Designing an antibody Fv against an archaeal small CPxCG-related zinc finger protein

Target sequence: MTDDTDPQVPIICEECGTETSVPLSDVGDQLETHNENRHDGEECAEIEPALKSQIQDLVAKDIGLLE

Starting Fv, numbered sequentially along each chain: VH: QVHLQQSGAELMKPGASVKISCKATGYSISGKRIEWVKQRPGHGLEWLGEINSGDGRTHYNEKFKGKATFTTDTSSNTAYMQLSSLTSEDSAVYYCSRGNYFLGFPYWGQGTSVTVSS VL: DIVMTQATPSIPVTPGESVSISCRSNKSVLASNGYNLLYWFLQRPGQSPRLLIFRASNRLSGVPDRFSGSGSGTAFTLRISRVEAADVGIYFCLQKHKRTFTFGAGTKLELK

Predicted complex (target, then binder):
Amino acid sequence: MTDDTDPQVPIICEECGTETSVPLSDVGDQLETHNENRHDGEECAEIEPALKSQIQDLVAKDIGLLE
Amino acid sequence: QVHLQQSGAELMKPGASVKISCKATGYSISGKRIEWVKQRPGHGLEWLGEINSGDGRTHYNEKFKGKATFTTDTSSNTAYMQLSSLTSEDSAVYYCSRGNYFLGFPYWGQGTSVTVSS
Amino acid sequence: DIVMTQATPSIPVTPGESVSISCRSNKSVLASNGYNLLYWFLQRPGQSPRLLIFRASNRLSGVPDRFSGSGSGTAFTLRISRVEAADVGIYFCLQKHKRTFTFGAGTKLELK
């Protein structure tokens, strides 16, 4: 049922308190958009720390998921 | 599969302008960043800047501000870079790339050679 | 202004050797969110650059495990174990700092 090409990824920003989930295919763009819009380009937002390594591995193994 | 196809080589005269295209297939450029890179023989790679096709926001390397202008056309899934007031310093291969926060520049076009001659 | 230094412009190698390529920044690569936004590319003759390593130490799928990245802050290393003929080319590091990207000048790896 669920499309594996678009799993949801939790992101946080401790600077502004944002906690939300975004599609994996968008996570890089959404992090950058958050930093642009909320923090003048400062690199503040991140993937939920408990999942950083796991998501990094997914991106490294299946670059096509970012489409 | 993501692919970036650039327009062909250009032979240009000093003072002219040239517009290079970068057509994406395998993904929609809408809401994505396109990066532009310059490579002269013996000078390595220089980042020219980027455009976000979602909001039209651009960021230029200050060295190239006023030289390069970025646009996109989402209906044709194509990014463009215009170089103005060409000089011999503009002779180079120019690349487009799909930018990604984690991966940097994971996909590159094949490059477009621009030669500026007297 | 950010300066990325690859101090060695060329390294001659014999197949089977291991080599290290260094990249230094005058400004810390470590972002406030804890990411080292540092990338390694290989450009083979006549080809576009190809991503090898992202976020300093993460190998892209399809890149052989004899490539490894390490470092943090201002100093980074790409190590290539058991160099092969296919590894010849120019290696570039790239840093993202806020909205800007800066390449190192490149290190050419060539067979003796």

All structures and binding outcomes here are computed predictions, not measurements.

1. Q: What do VH R98H and VL L60W do to the starting design?
A: The modelled interface deteriorates, so the starting design remains the incumbent. VH R98 only grazes target D29, L66 and E67, as VL L60 does target A60 and I63. The mutant cannot be placed reliably, leaving the cause unclear.

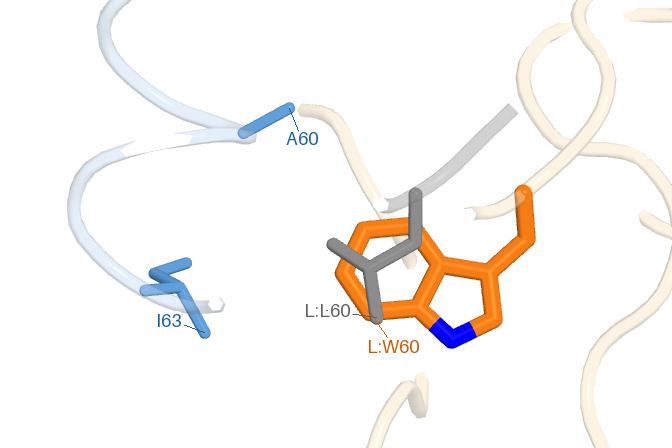
VL L60W near target A60 and I63, with the old side chain gray, the new one orange and target residues blue. Throughout, dashed lines are the polar contacts of just the one model drawn; the description keeps to bonds found in a majority of the models.

2. Q: How does VH G26K with VL L60N fare?
A: Predicted affinity is lower, and the incumbent stays. VH G26 makes only marginal contact with target E67, and again no dependable binding mode emerges. Both mutants so far replace VL L60, which may matter, but neither isolates it.

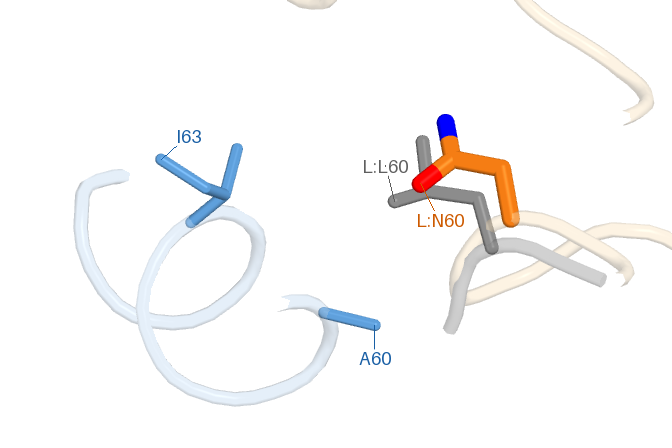
VL L60N beside target A60 and I63.

3. Q: What is the effect of VL N58Q?
A: The score is essentially unchanged, and the substitution is dropped. VL N58 rests against target Q56, whereas the longer glutamine scarcely meets it. New contacts, including a hydrogen bond from VH N100 to target E67, may compensate.

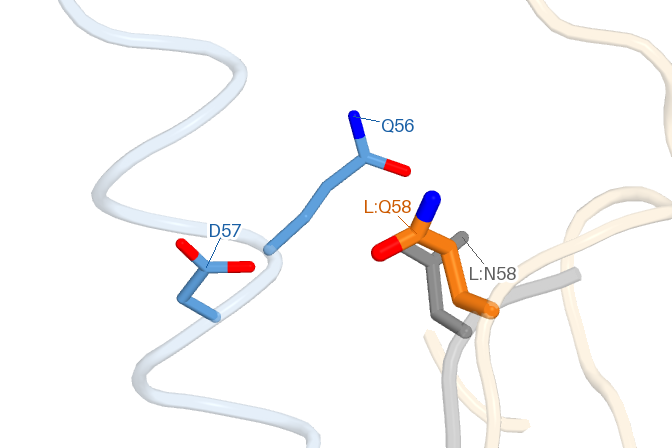
VL N58Q with target Q56 and D57.

4. Q: What follows from VH Y27R in CDR-H1?
A: Predicted affinity is about the same, so the incumbent stands. Arginine turns a glancing contact with target E67 into packing and a salt bridge. Losses elsewhere, including VH P106 against target I63, may cancel the benefit.

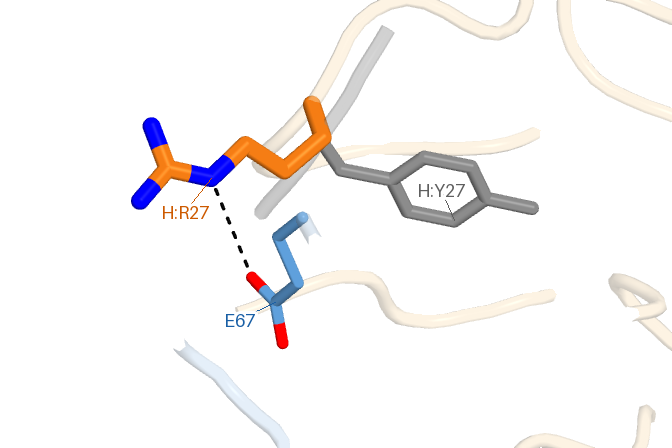
VH Y27R near target E67.

5. Q: How do VL S32R and VL R99H perform together?
A: The modelled interface improves, making this mutant the incumbent. VL R32 retains a hydrogen bond to the backbone of target E43, lies against E42 and C44, and adds a salt bridge to E15. A long, positive side chain plausibly suits this acidic patch. VL H99 replaces salt bridges to target E36 and D40 with hydrogen bonds, and VH E50 no longer crowds the like-charged target E32. Neither substitution can be credited alone.

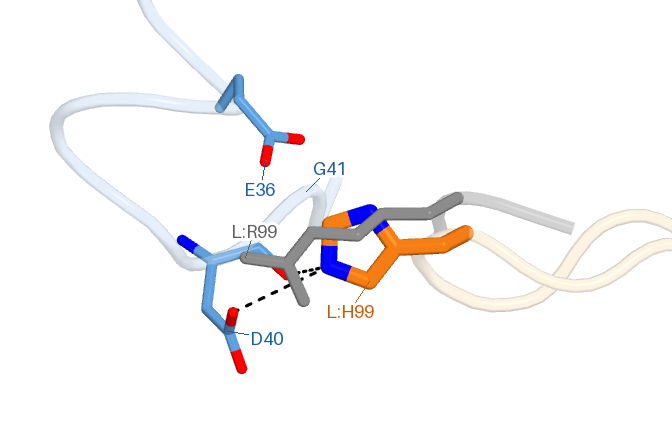
VL R99H with target E36, D40 and G41.

6. Q: What happens with VH N100F and VL K96R?
A: The mutant roughly ties with the incumbent and is set aside. VH F100 trades a hydrogen bond to target E67 for nonpolar contact with G28, V59 and I63. VL R96 keeps the salt bridge to target E43 and adds E32. However, the binding orientation shifts and VH R98 loses its salt bridge to target E67, perhaps offsetting these gains.

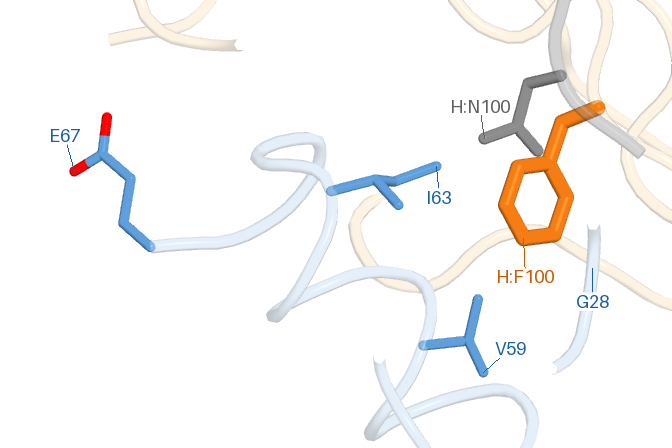
VH N100F among target G28, V59, I63 and E67.

7. Q: What if VL K96R is paired with VH K32E?
A: Predicted affinity is far lower, and the pair is discarded. VH K32 forms salt bridges with target D29 and E67, as VL K96 does with target E43. Glutamate at VH 32 probably turns attraction into repulsion, though the mutant's structure is too uncertain to confirm this.

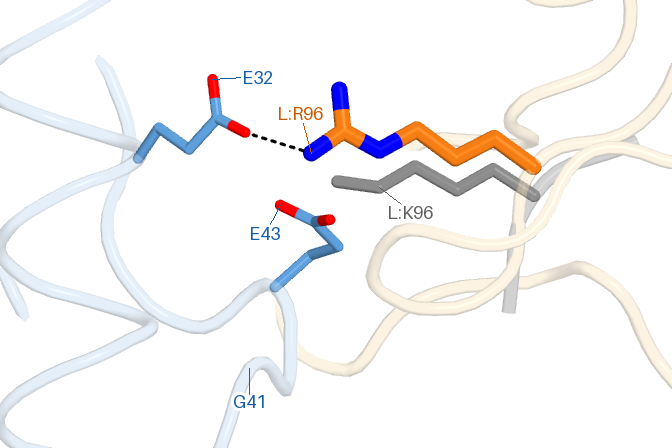
VL K96R near target E32, G41 and E43.

8. Q: What does VL K96R do alone?
A: It is inferior by the score, so lysine stays. The salt bridge moves from target E43 to E32, and VL H99 loses its hydrogen bonds to target D40. This milder decline suggests that VH K32E adds harm in mutant 7, while VH N100F may compensate in mutant 6.

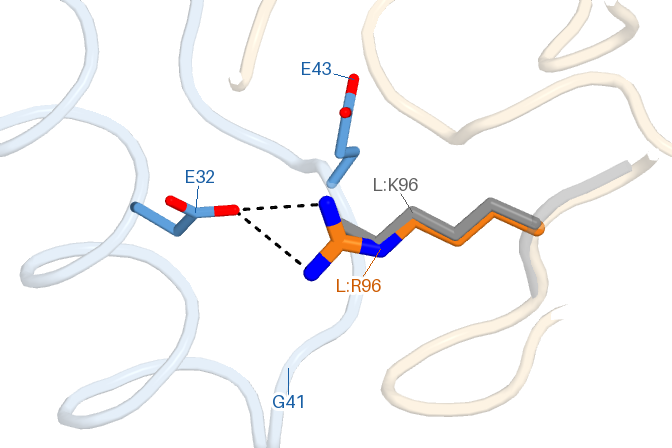
VL K96R with target E32, G41 and E43.

9. Q: How does VL L37N with VL H99Y compare?
A: The modelled interface is about as good, and neither is kept. VL N37 hydrogen-bonds to target E43 where leucine packs, while VH Y101 loses its own bond to that glutamate. VL Y99 gives up hydrogen bonds to target E36 and D40 for broader packing and a backbone bond to G41. The exchanges appear to balance.

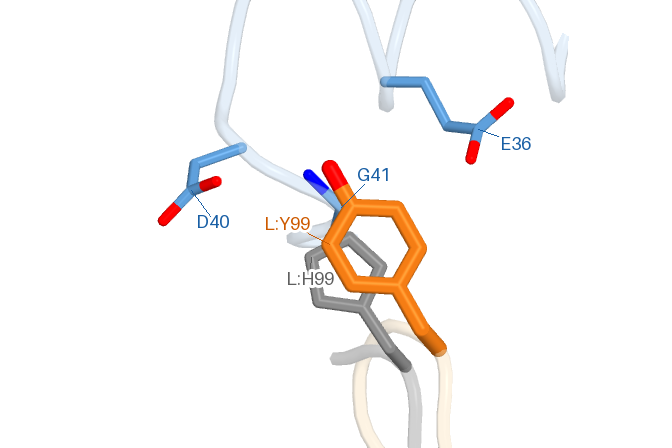
VL H99Y beside target E36, D40 and G41.

10. Q: What comes of VH L103F and VL S61I?
A: Predicted affinity is higher, and both are carried forward. VH F103 keeps leucine's contacts with target V59 and I63 and extends to A60 and L65. VL I61 exchanges serine's contacts with target A60 and K61 for packing against L66. Together they probably cover this hydrophobic stretch more fully.

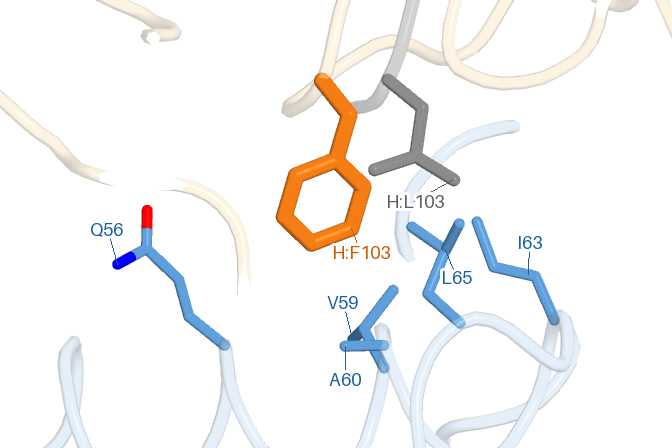
VH L103F among target Q56, V59, A60, I63 and L65.

11. Q: What is the result of VH R57H with VL Y35E?
A: The mutant is superior by the score and becomes the incumbent. VL Y35 lies against target E46 and K52 and hydrogen-bonds to the lysine, whereas glutamate forms a salt bridge with it. VH H57 loses arginine's contact with target E36 and finds no stable replacement. The new charge pair is a plausible cause, but is not tested alone.

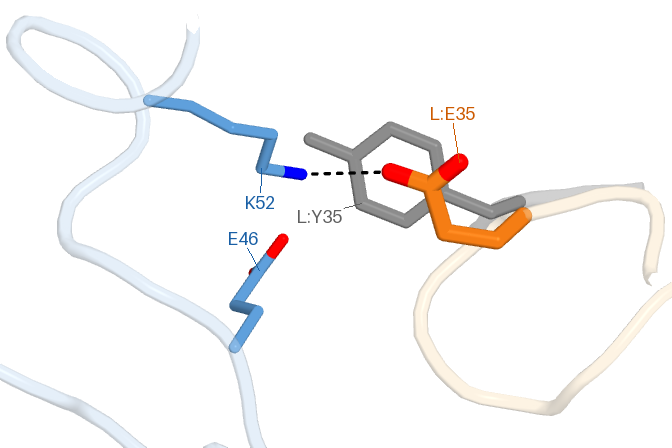
VL Y35E with target E46 and K52.

12. Q: What does the reversion VL H99R do?
A: Predicted affinity hardly moves, so histidine stays. VL H99 now only brushes target E36, while arginine forms salt bridges with E32 and E36, which does not explain the tie. The result hints that VL S32R drives the gain in mutant 5, although the background has changed.

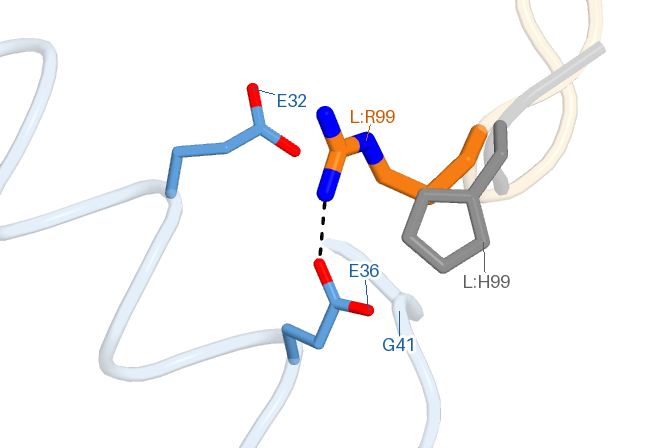
VL H99R near target E32, E36 and G41.

13. Q: How do VH F103I and VL A31G fare?
A: The modelled interface deteriorates sharply, and the incumbent holds. VH I103 still meets target A60 and L65 but loses V59 and I63, which both leucine and phenylalanine reach. VL 31 only skims target E43 either way. Lost hydrophobic packing is the likelier cause, though glycine could also loosen CDR-L1.

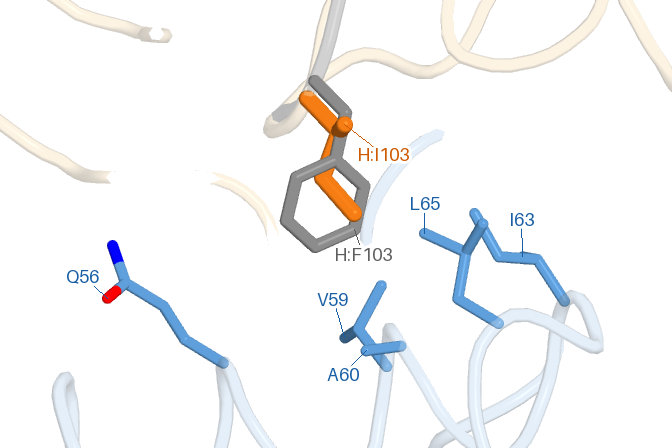
VH F103I among target Q56, V59, A60, I63 and L65.

14. Q: What is the effect of VH Y107F?
A: Predicted affinity is higher, and the substitution is kept. Tyrosine hydrogen-bonds to the backbone of target I63, G64 and L65 but packs only against L65, whereas phenylalanine lies along the whole segment. Nonpolar contact seems to outweigh the lost bonds, even with VL E35 now near the like-charged target E46.

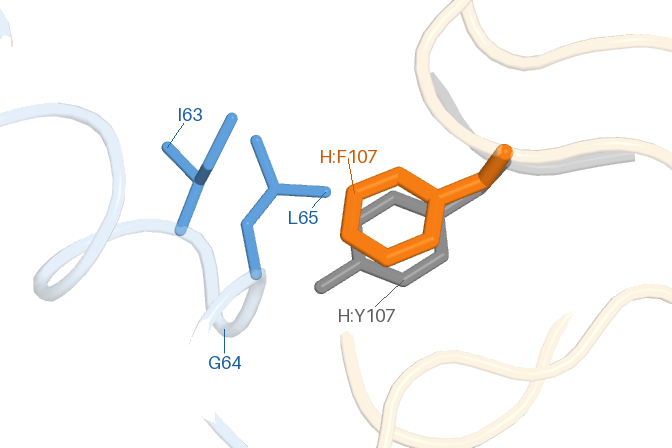
VH Y107F beside target I63, G64 and L65.

15. Q: What happens with VH P106R and VL R32I?
A: The mutant is far inferior by the score and is rejected. VH R106 loses proline's contact with target L65 and finds no lasting partner, and VH F103 also loses that leucine. VL I32 still touches target E15, E42 and C44 but forfeits the E15 salt bridge and the E43 backbone bond. Either substitution, or both, could be responsible.

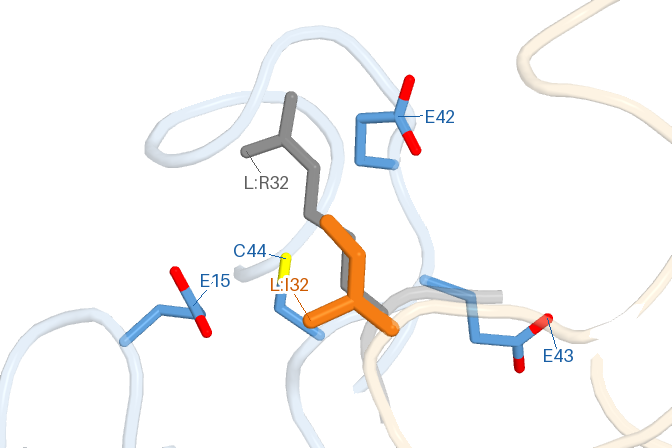
VL R32I with target E15, E42, E43 and C44.

The best design is mutant 14, whose confidently modelled interface has far higher predicted affinity than the start. It carries VH R57H, L103F and Y107F, with VL S32R, Y35E, S61I and R99H.

Final Fv: VH: QVHLQQSGAELMKPGASVKISCKATGYSISGKRIEWVKQRPGHGLEWLGEINSGDGHTHYNEKFKGKATFTTDTSSNTAYMQLSSLTSEDSAVYYCSRGNYFFGFPFWGQGTSVTVSS VL: DIVMTQATPSIPVTPGESVSISCRSNKSVLARNGENLLYWFLQRPGQSPRLLIFRASNRLIGVPDRFSGSGSGTAFTLRISRVEAADVGIYFCLQKHKHTFTFGAGTKLELK

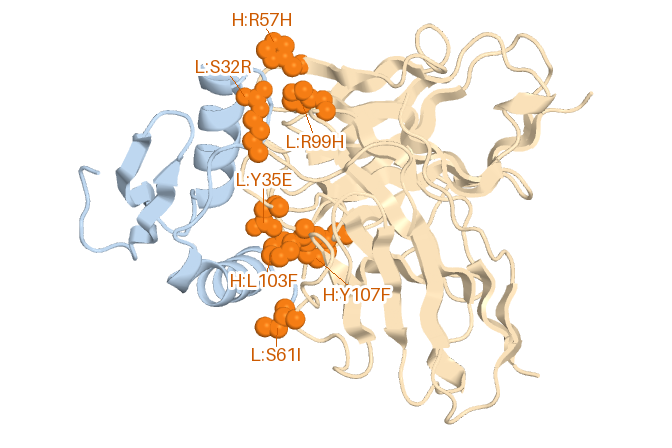
The final complex, with the target pale blue, the binder pale orange and side chains that differ from the start as orange spheres.

What does this target want from a binder? The predictions favor a nonpolar, largely aromatic CDR-H3. VH F103, P106 and F107 cover the target's hydrophobic stretch from V59 to L65, with VL I61 against target L66. VH Y101 and F102, never varied here, cover target G28 and L31.

Around this core, the predictions favor complementary charges: VL R32 for target E15, lysine rather than arginine at VL 96 for target E43, VH K32 and R33 for target D29 and E32, and VL E35 for target K52. VL 99 appears tolerant of histidine, arginine or tyrosine, so an extra salt bridge does not guarantee a predicted gain.

The models argue against an acid at VH 32, isoleucine at VH 103 or VL 32, arginine at VH 106, and replacing VL L60, though each of these warnings rests on paired substitutions.